Designing a nanobody against a RelE/ParE family toxin

Target, a type II toxin-antitoxin system RelE/ParE family toxin from Sphingobacteriaceae: MFNIHLLTAAEDEFSAAYDWYQNQQSELDNKFYHEISHYLSIIEINLYQFPVKYSEEFRSASINTFPFLIIYWIDEINQTVLVASIFHTSRDPKYF

Starting nanobody, the binder: QVQLVETGGGLVQAGGSLRLSCAASGNTSGILYMGWFRQAPGKQRELVAAIFPDGVADYADSVKGRFTISRDNTKGSVYLQMNSLKPEDTAVYYCAARVLGAGLGRLLYWGRGTQVTVSS

A model of the two together, with the target as the first chain:
């Protein structure tokens, strides 16, 4: 079974978005948190479900209810999913 | 802290059916999904089926069309209905729960397993 590991950039991006939603509307931070947690579980269960983007190694899961992508790659040797970014879709994708 | 107890394993002839049950207890409020894994002698443990809180299920290719995972929201139990059993389905079947930890941390709990043996 593969384990999820968030790289520091992804952790920081999640925390910043969580704090931003907390200041916008009641319970929106918790909805965002739950949705990200749910998509990480989808990825964990079906590693290859989401399409390869930007390179042959990175995959992108689009979040239905928030303008974010989960960008990840699969380390098969260590049985780990490495989450590189929780990326706001309004940013220029060339930064990947 | 989640405890998982499997029941329903046993010996069955090929072509037969079994139903496994998994009861979860303890702090179950953070369960992200529950599922069944199996391990045959000399092989690695593999995912058989998983079910999310919204009822969406996912299956290994080797069991699609034969096995059905379900949940009972009133009892907090998860079931695996195994039909058209084959000798290659022989394994110890483990219930598992993925549980939300601190932040985006994720914890994995296992039951002790139940033996399923399919004779030819």
């Amino acid at each position: 079974m593969f384990n999820i590991h968030l790289l520091t950039a992804a952790e920081d991006e999640f925390s910043a978005a969580y704090d931003w939603y907390q200041n916008q509307q009641s319970e929106l931070d918790n909805k965002f948190y739950h949705e990200i947690s749910h998509y990480l579980s989808i990825i964990e269960i079906n590693l290859y479900q989401f399409p390869v983007k930007y390179s042959e190694e990175f995959r992108s899961a689009s979040i239905n209810t928030f303008p974010f992508l989960i960008i990840y790659w699969i380390d098969e040797i260590n049985q780990t999913v490495l989450v590189a970014s929780i990326f706001h879709t309004s940013r220029d994708p060339k930064y990947f | 802290q989640v405890q998982l107890v499997e029941t329903g394993g046993g010996l069955v002839q090929a072509g037969g059916s079994l139903r496994l049950s998994c009861a979860a207890s303890g702090n179950t409020s953070g369960i992200l999904y529950m599922g069944w894994f199996r391990q045959a002698p000399g092989k690695q443990r593999e995912l058989v089926a998983a079910i999310f809180p919204d009822g969406v299920a996912d299956y290994a290719d080797s069991v699609k069309g034969r096995f059905t995972i379900s949940r009972d929201n009133t009892k907090g139990s998860v079931y695996l209905q195994m039909n058209s059993l084959k000798p290659e389905d022989t394994a110890v079947y483990y219930c598992a729960a993925r549980v939300l930890g601190a932040g985006l941390g994720r914890l994995l709990y296992w039951g002790r397993g139940t033996q399923v043996t399919v004779s030819s």

The site centers on a helical stretch of the target from Y33 to I45, joined by N46, F14 and the N-terminal residues. Numbering is sequential along each chain rather than by an antibody scheme. Mutations are always in the binder, and each variant is compared with the current lead, initially the starting nanobody. All structures and changes in binding are computed, and no measurement has confirmed them.

Problem. What follows from F to V at position 52 and G to V at position 103? In CDR2, F52 rests on target H38, S41, I42 and I45; in CDR3, the G103 backbone hydrogen-bonds to target Y33.

Solution. The calculation strongly disfavors the pair and finds no reliable pose. Valine may be too short at 52 or crowd the loop at 103.

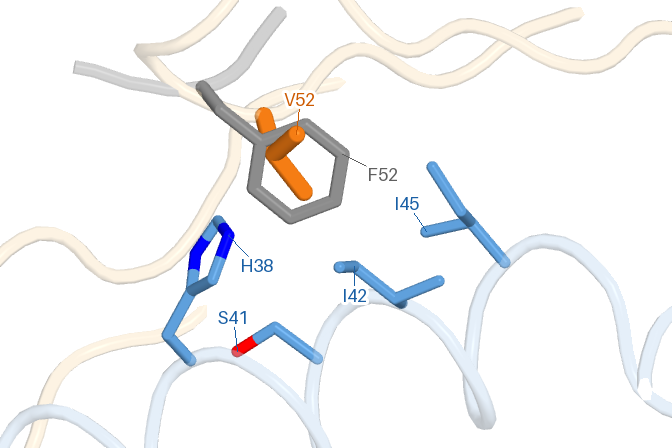
F to V at position 52 beside target H38, S41, I42 and I45, with the old side chain gray, the new orange and target residues blue. Throughout, dashed lines are the polar contacts of just the one model drawn; the text follows the consensus of the predictions, so the two can differ.

Problem. Consider R to Y at position 98, L to V at 104, R to V at 106 and L to I at 108. Both arginines form salt bridges with target E44, L104 contacts target F14, Y33 and I36, and L108 meets target M1. How does this CDR3 fare?

Solution. It is heavily disfavored, with no dependable pose. Losing both charged partners of target E44 is a plausible cause.

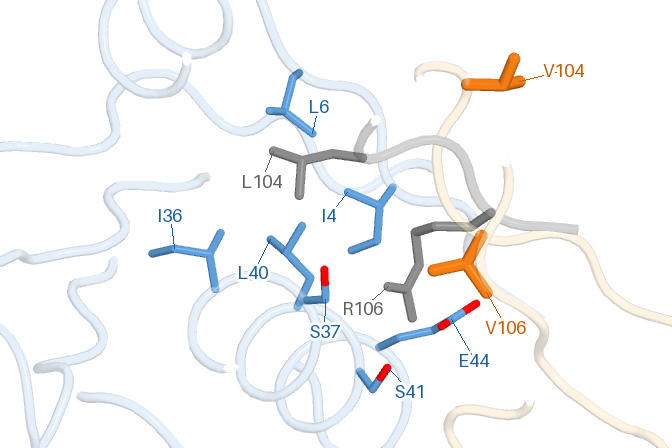
Valines at 104 and 106, laid onto the lead's pose, near target I36, L40 and E44.

Problem. What about F to L at position 52 with V to I at 56? F52 covers the target helix, while V56 has no steady contact.

Solution. The calculation favors this variant, which becomes the current lead. L52 keeps target S41 and I45, and I56 picks up I42, so two aliphatic side chains seem to share the ring's job. Binder R98 also gains a hydrogen bond to the target F2 backbone.

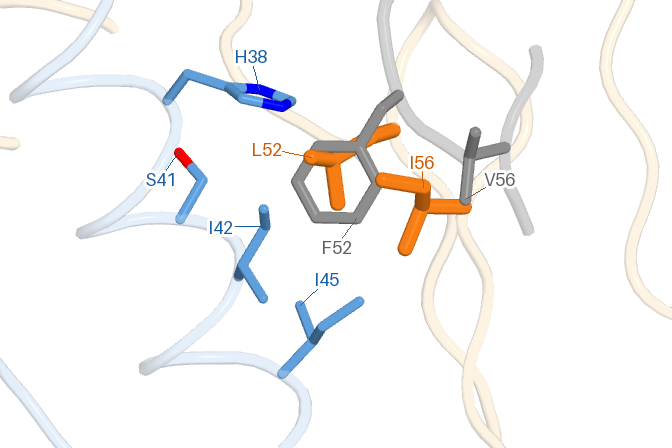
L52 and I56 with target H38, S41, I42 and I45.

Problem. Binder D58 hydrogen-bonds to target N46, and L100 lies against target Y33. What happens with D to S at position 58 and L to P at 100?

Solution. The pair is favored and carried forward. S58 hydrogen-bonds to the target I45 backbone, P100 only grazes target Y33, and binder L104 gains target L6. Proline may steady CDR3.

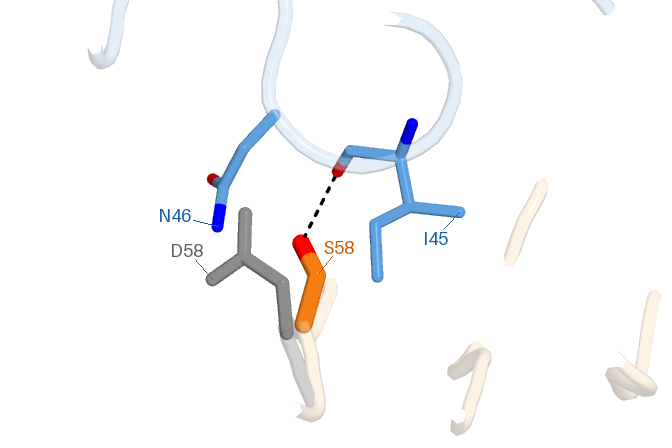
D to S at position 58 beside target I45 and N46.

Problem. Take T to I at position 28, G to S at 30, A to T at 57 and S to G at 58. The first two lack steady contacts, A57 brushes target I45, and S58 bonds to that residue's backbone. What results?

Solution. Favored by the calculation, this becomes the current lead. G58 gives up the hydrogen bond, but the T57 backbone makes one to target N46, and binder L47 settles on target I45. Glycine may let the strand approach more closely. Positions 28 and 30 still make no steady contact.

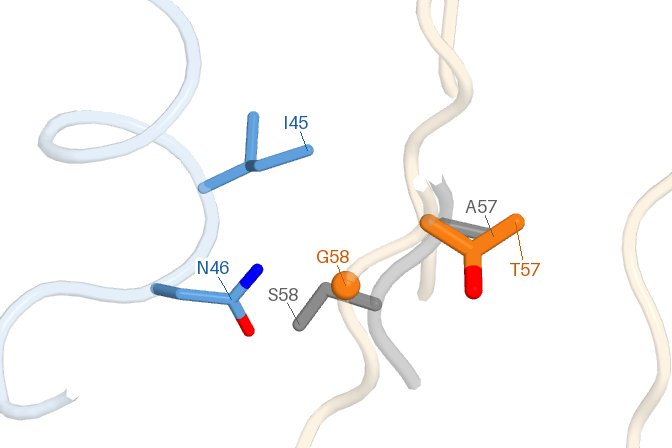
T57 and G58 with target I45 and N46.

Problem. What comes of I to F at position 56, G to Q at 58, L to E at 104 and R to K at 106? I56 contacts target I42, G58 skims I45 and N46, L104 sits among target hydrophobics, and R106 bonds to target S37, S41 and E44.

Solution. The variant is strongly disfavored and yields no trustworthy pose. Placing a charge in the hydrophobic patch at 104 is one likely cost.

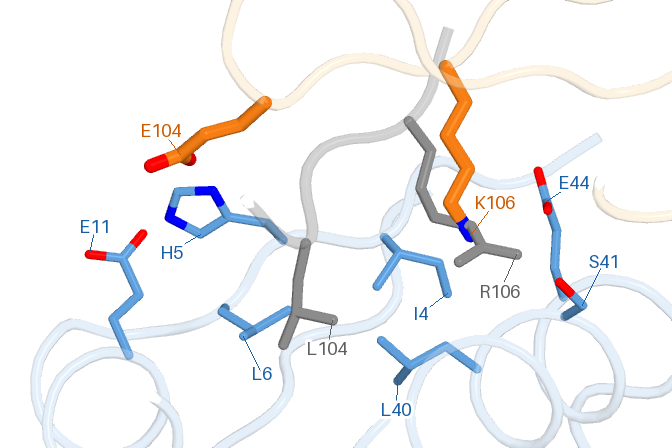
E104 and K106 near target L6, L40, S41 and E44.

Problem. Binder L32 lightly touches target S37 and S41, and the T57 backbone bonds to target N46. How do L to I at position 32 and T to S at 57 compare?

Solution. They are disfavored. The contacts persist and so do not explain the result.

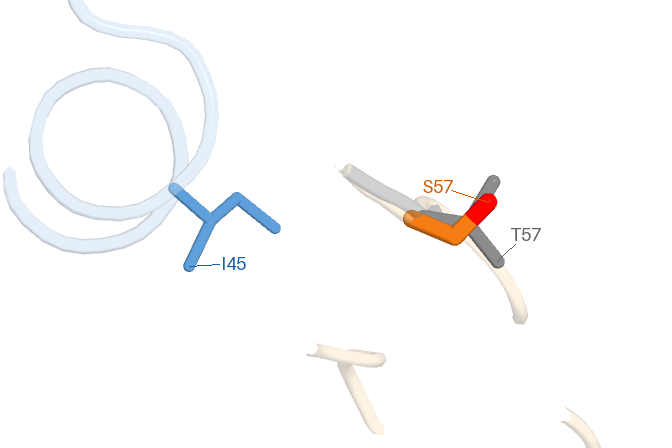
T to S at position 57 beside target I45.

Problem. Try Y to F at position 33, T to R at 57, Y to F at 59 and G to S at 103. Binder Y33 lies on target S41, E44 and I45 and hydrogen-bonds to E44; Y59 grazes target N46; 57 and 103 bond through their backbones. What is the effect?

Solution. The calculation disfavors the set. The backbone bonds at 57 and 103 survive, but F33 lacks the hydroxyl for target E44, which may contribute. Binder R98 also loses target F2.

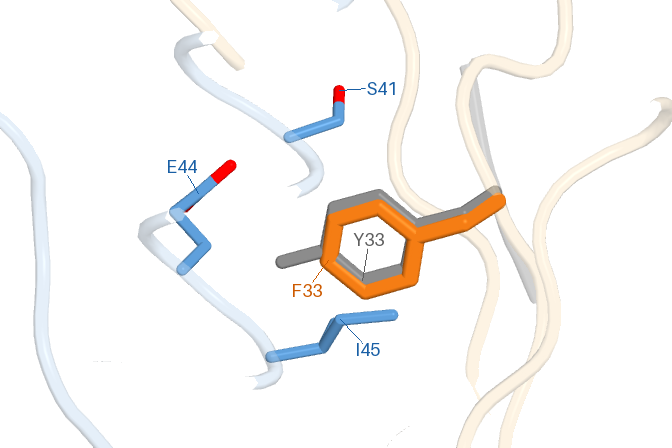
Y to F at position 33 with target S41, E44 and I45.

Problem. What of L to M at position 32, Y to L at 33, D to L at 54 and L to G at 108? Alongside the CDR1 contacts just described, D54 hydrogen-bonds to target H38 and L108 rests on target M1.

Solution. This variant is disfavored. L33 loses target S41 and the bond to E44, while 54 and 108 disengage. The cost may be spread across these losses.

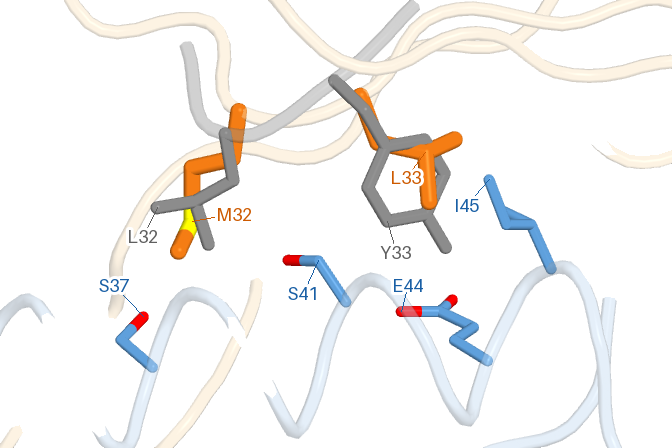
M32 and L33 with target S37, S41, E44 and I45.

Problem. Binder R98 bonds to target F2, N3 and E44, and L104 nestles among target L6, F14, Y33, I36 and L40. What if R to I at position 98 and L to G at 104 join L to F at 32 and D to Q at 54?

Solution. The calculation strongly disfavors them, and no credible pose emerges. Glycine would leave the hydrophobic patch bare, and isoleucine cannot make arginine's polar bonds.

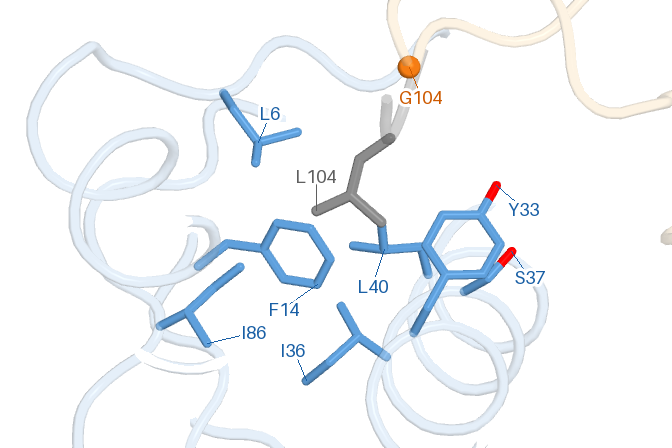
L to G at position 104, laid onto the lead's pose, near target L6, F14, Y33, I36 and L40.

Problem. Both CDR3 arginines pair with target E44. How do R to I at position 98 and R to K at 106 fare?

Solution. They are disfavored by a wide margin. K106 retains target S41 and the salt bridge but loses I4, S37 and L40, while I98 merely brushes target M1. A lone positive charge is apparently not enough.

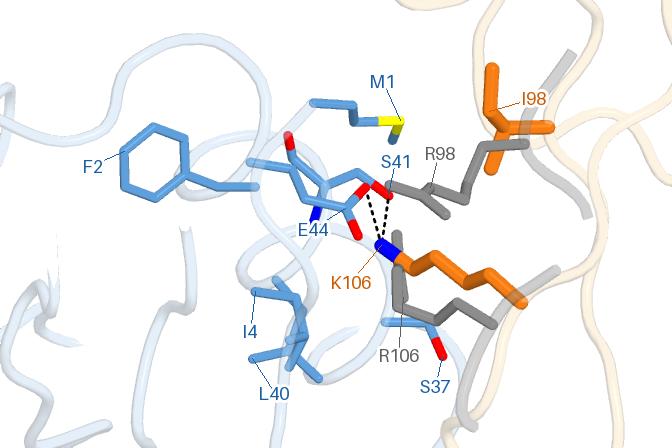
I98 and K106 near target M1, S37, S41 and E44.

Problem. What follows from L to S at position 32, which grazes target S41, and R to N at 106, which spans target I4, S37, L40, S41 and E44?

Solution. The pair is heavily disfavored. S32 hydrogen-bonds to target S41 and N106 to E44, but the salt bridge from 106 is gone, and binder R98 loses target F2 and N3. Asparagine is probably too short.

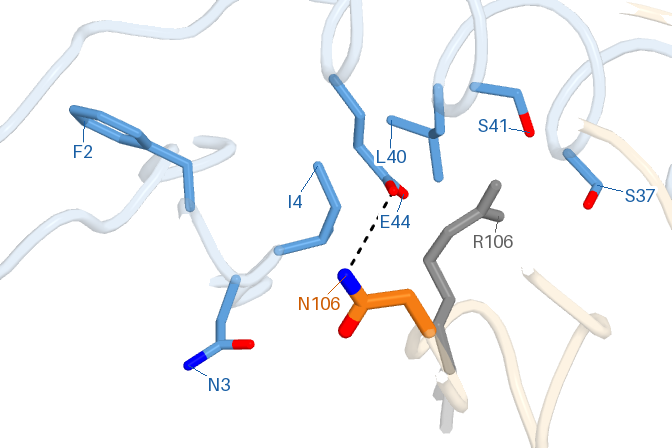
R to N at position 106 near target S37, L40, S41 and E44.

Problem. Suppose L to S at position 32 comes instead with R to N at 98, the partner of target F2, N3 and E44. What then?

Solution. The calculation strongly disfavors it. S32 bonds to target S41, but N98 only skims S41 and E44. The missing arginine is the likelier cause, though serine's share is unresolved.

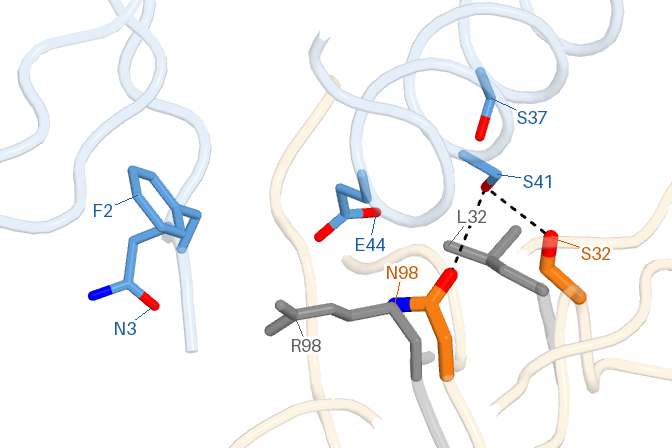
S32 and N98 with target F2, N3, S37, S41 and E44.

Problem. Consider I to V at position 56, T to A at 57, G to D at 58 and G to T at 103. These residues meet target I42, N46, I45 and Y33, respectively. What is the outcome?

Solution. The variant is far less favored. D58 bonds to target N46 and T103 keeps its backbone bond, but V56 loses target I42, A57 disengages, and binder L47 leaves target I45. Looser hydrophobic packing may be responsible.

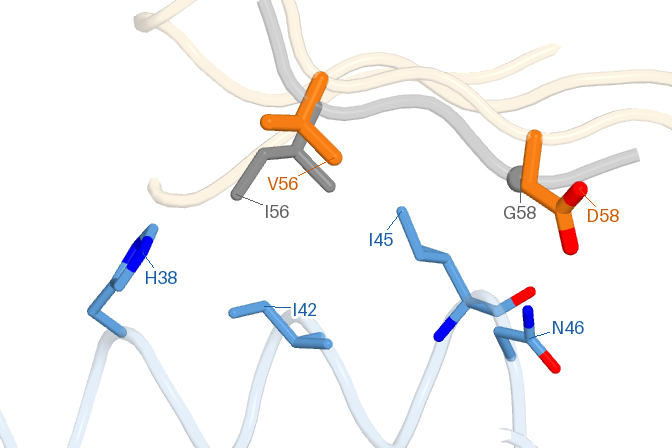
V56 and D58 with target H38, I42, I45 and N46.

Problem. Binder Y33 bonds to target E44, and G58 skims target I45. What do Y to R at position 33 and G to R at 58 do?

Solution. They are strongly disfavored. R33 forms a salt bridge with target E44 and R58 bonds to I45 and N46, yet binder L47 and A50 lose target I45. The long side chains may hold the surfaces apart.

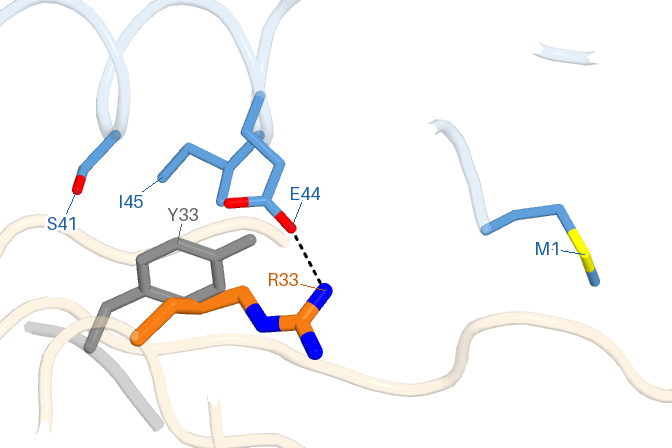
Y to R at position 33 with target M1, S41, E44 and I45.

Problem. How does Y to K at position 33, over target E44, fare with G to S at 103, next to target Y33?

Solution. The calculation heavily disfavors it and gives no reliable pose. S103 appeared earlier in a variant that kept its pose, so suspicion falls on losing the ring.

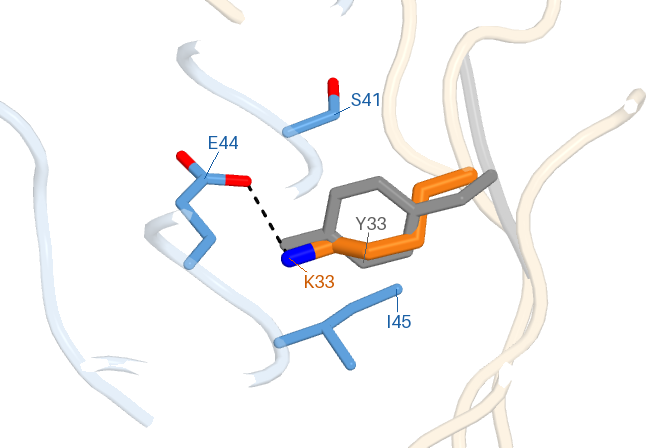
Y to K at position 33 near target S41, E44 and I45.

Problem. Binder Y33 and R106 both engage target S41 and E44. What about Y to D at position 33 and R to S at 106?

Solution. Strongly disfavored, the variant has no dependable pose. Aspartate probably repels target E44, and serine cannot replace the salt bridge.

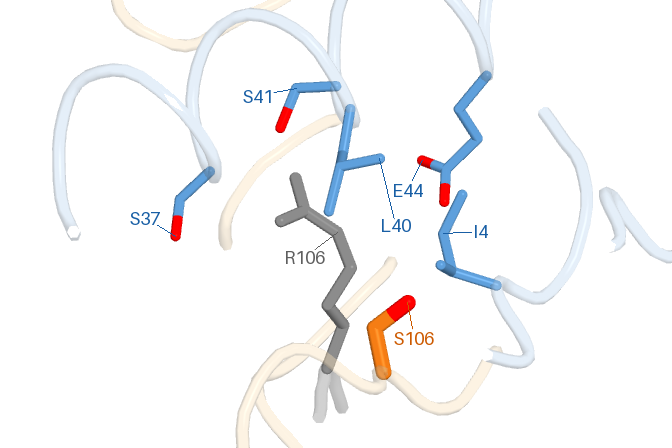
R to S at position 106 near target I4, S37, L40, S41 and E44.

The best design overall, strongly favored over the start by the calculation, carries I28, S30, L52, I56, T57, G58 and P100: QVQLVETGGGLVQAGGSLRLSCAASGNISSILYMGWFRQAPGKQRELVAAILPDGITGYADSVKGRFTISRDNTKGSVYLQMNSLKPEDTAVYYCAARVPGAGLGRLLYWGRGTQVTVSS

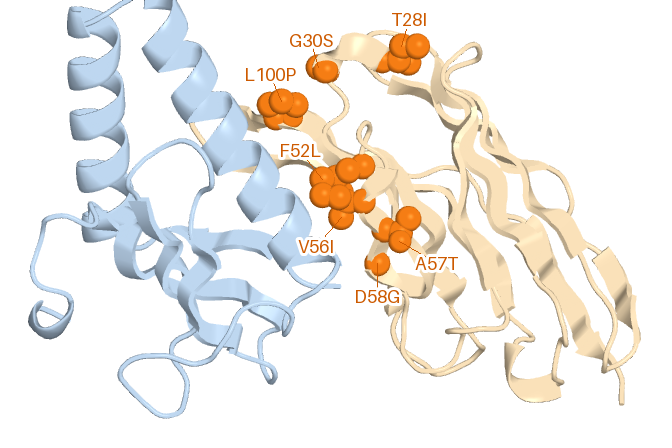
The final complex, target pale blue and binder pale orange, with side chains that differ from the start as orange spheres.

Because mutations always come in groups, the lessons for single positions are inferences. The predictions favor surrounding target E44 with binder Y33, R98 and R106, whose ring and long arginine arms also reach neighboring residues. They favor leucine at 104 for the target's hydrophobic patch around F14, I36 and L40, and aliphatic side chains at 47, 52 and 56 over target I42 and I45. Glycine at 58 accompanies a backbone bond from T57 to target N46, while binder D54 meets target H38 and L108 covers target M1. They disfavor variants that replace either arginine, put a charge at 33, shrink or charge 104, or add side chains at 103 or long ones at 58, even when new hydrogen bonds form.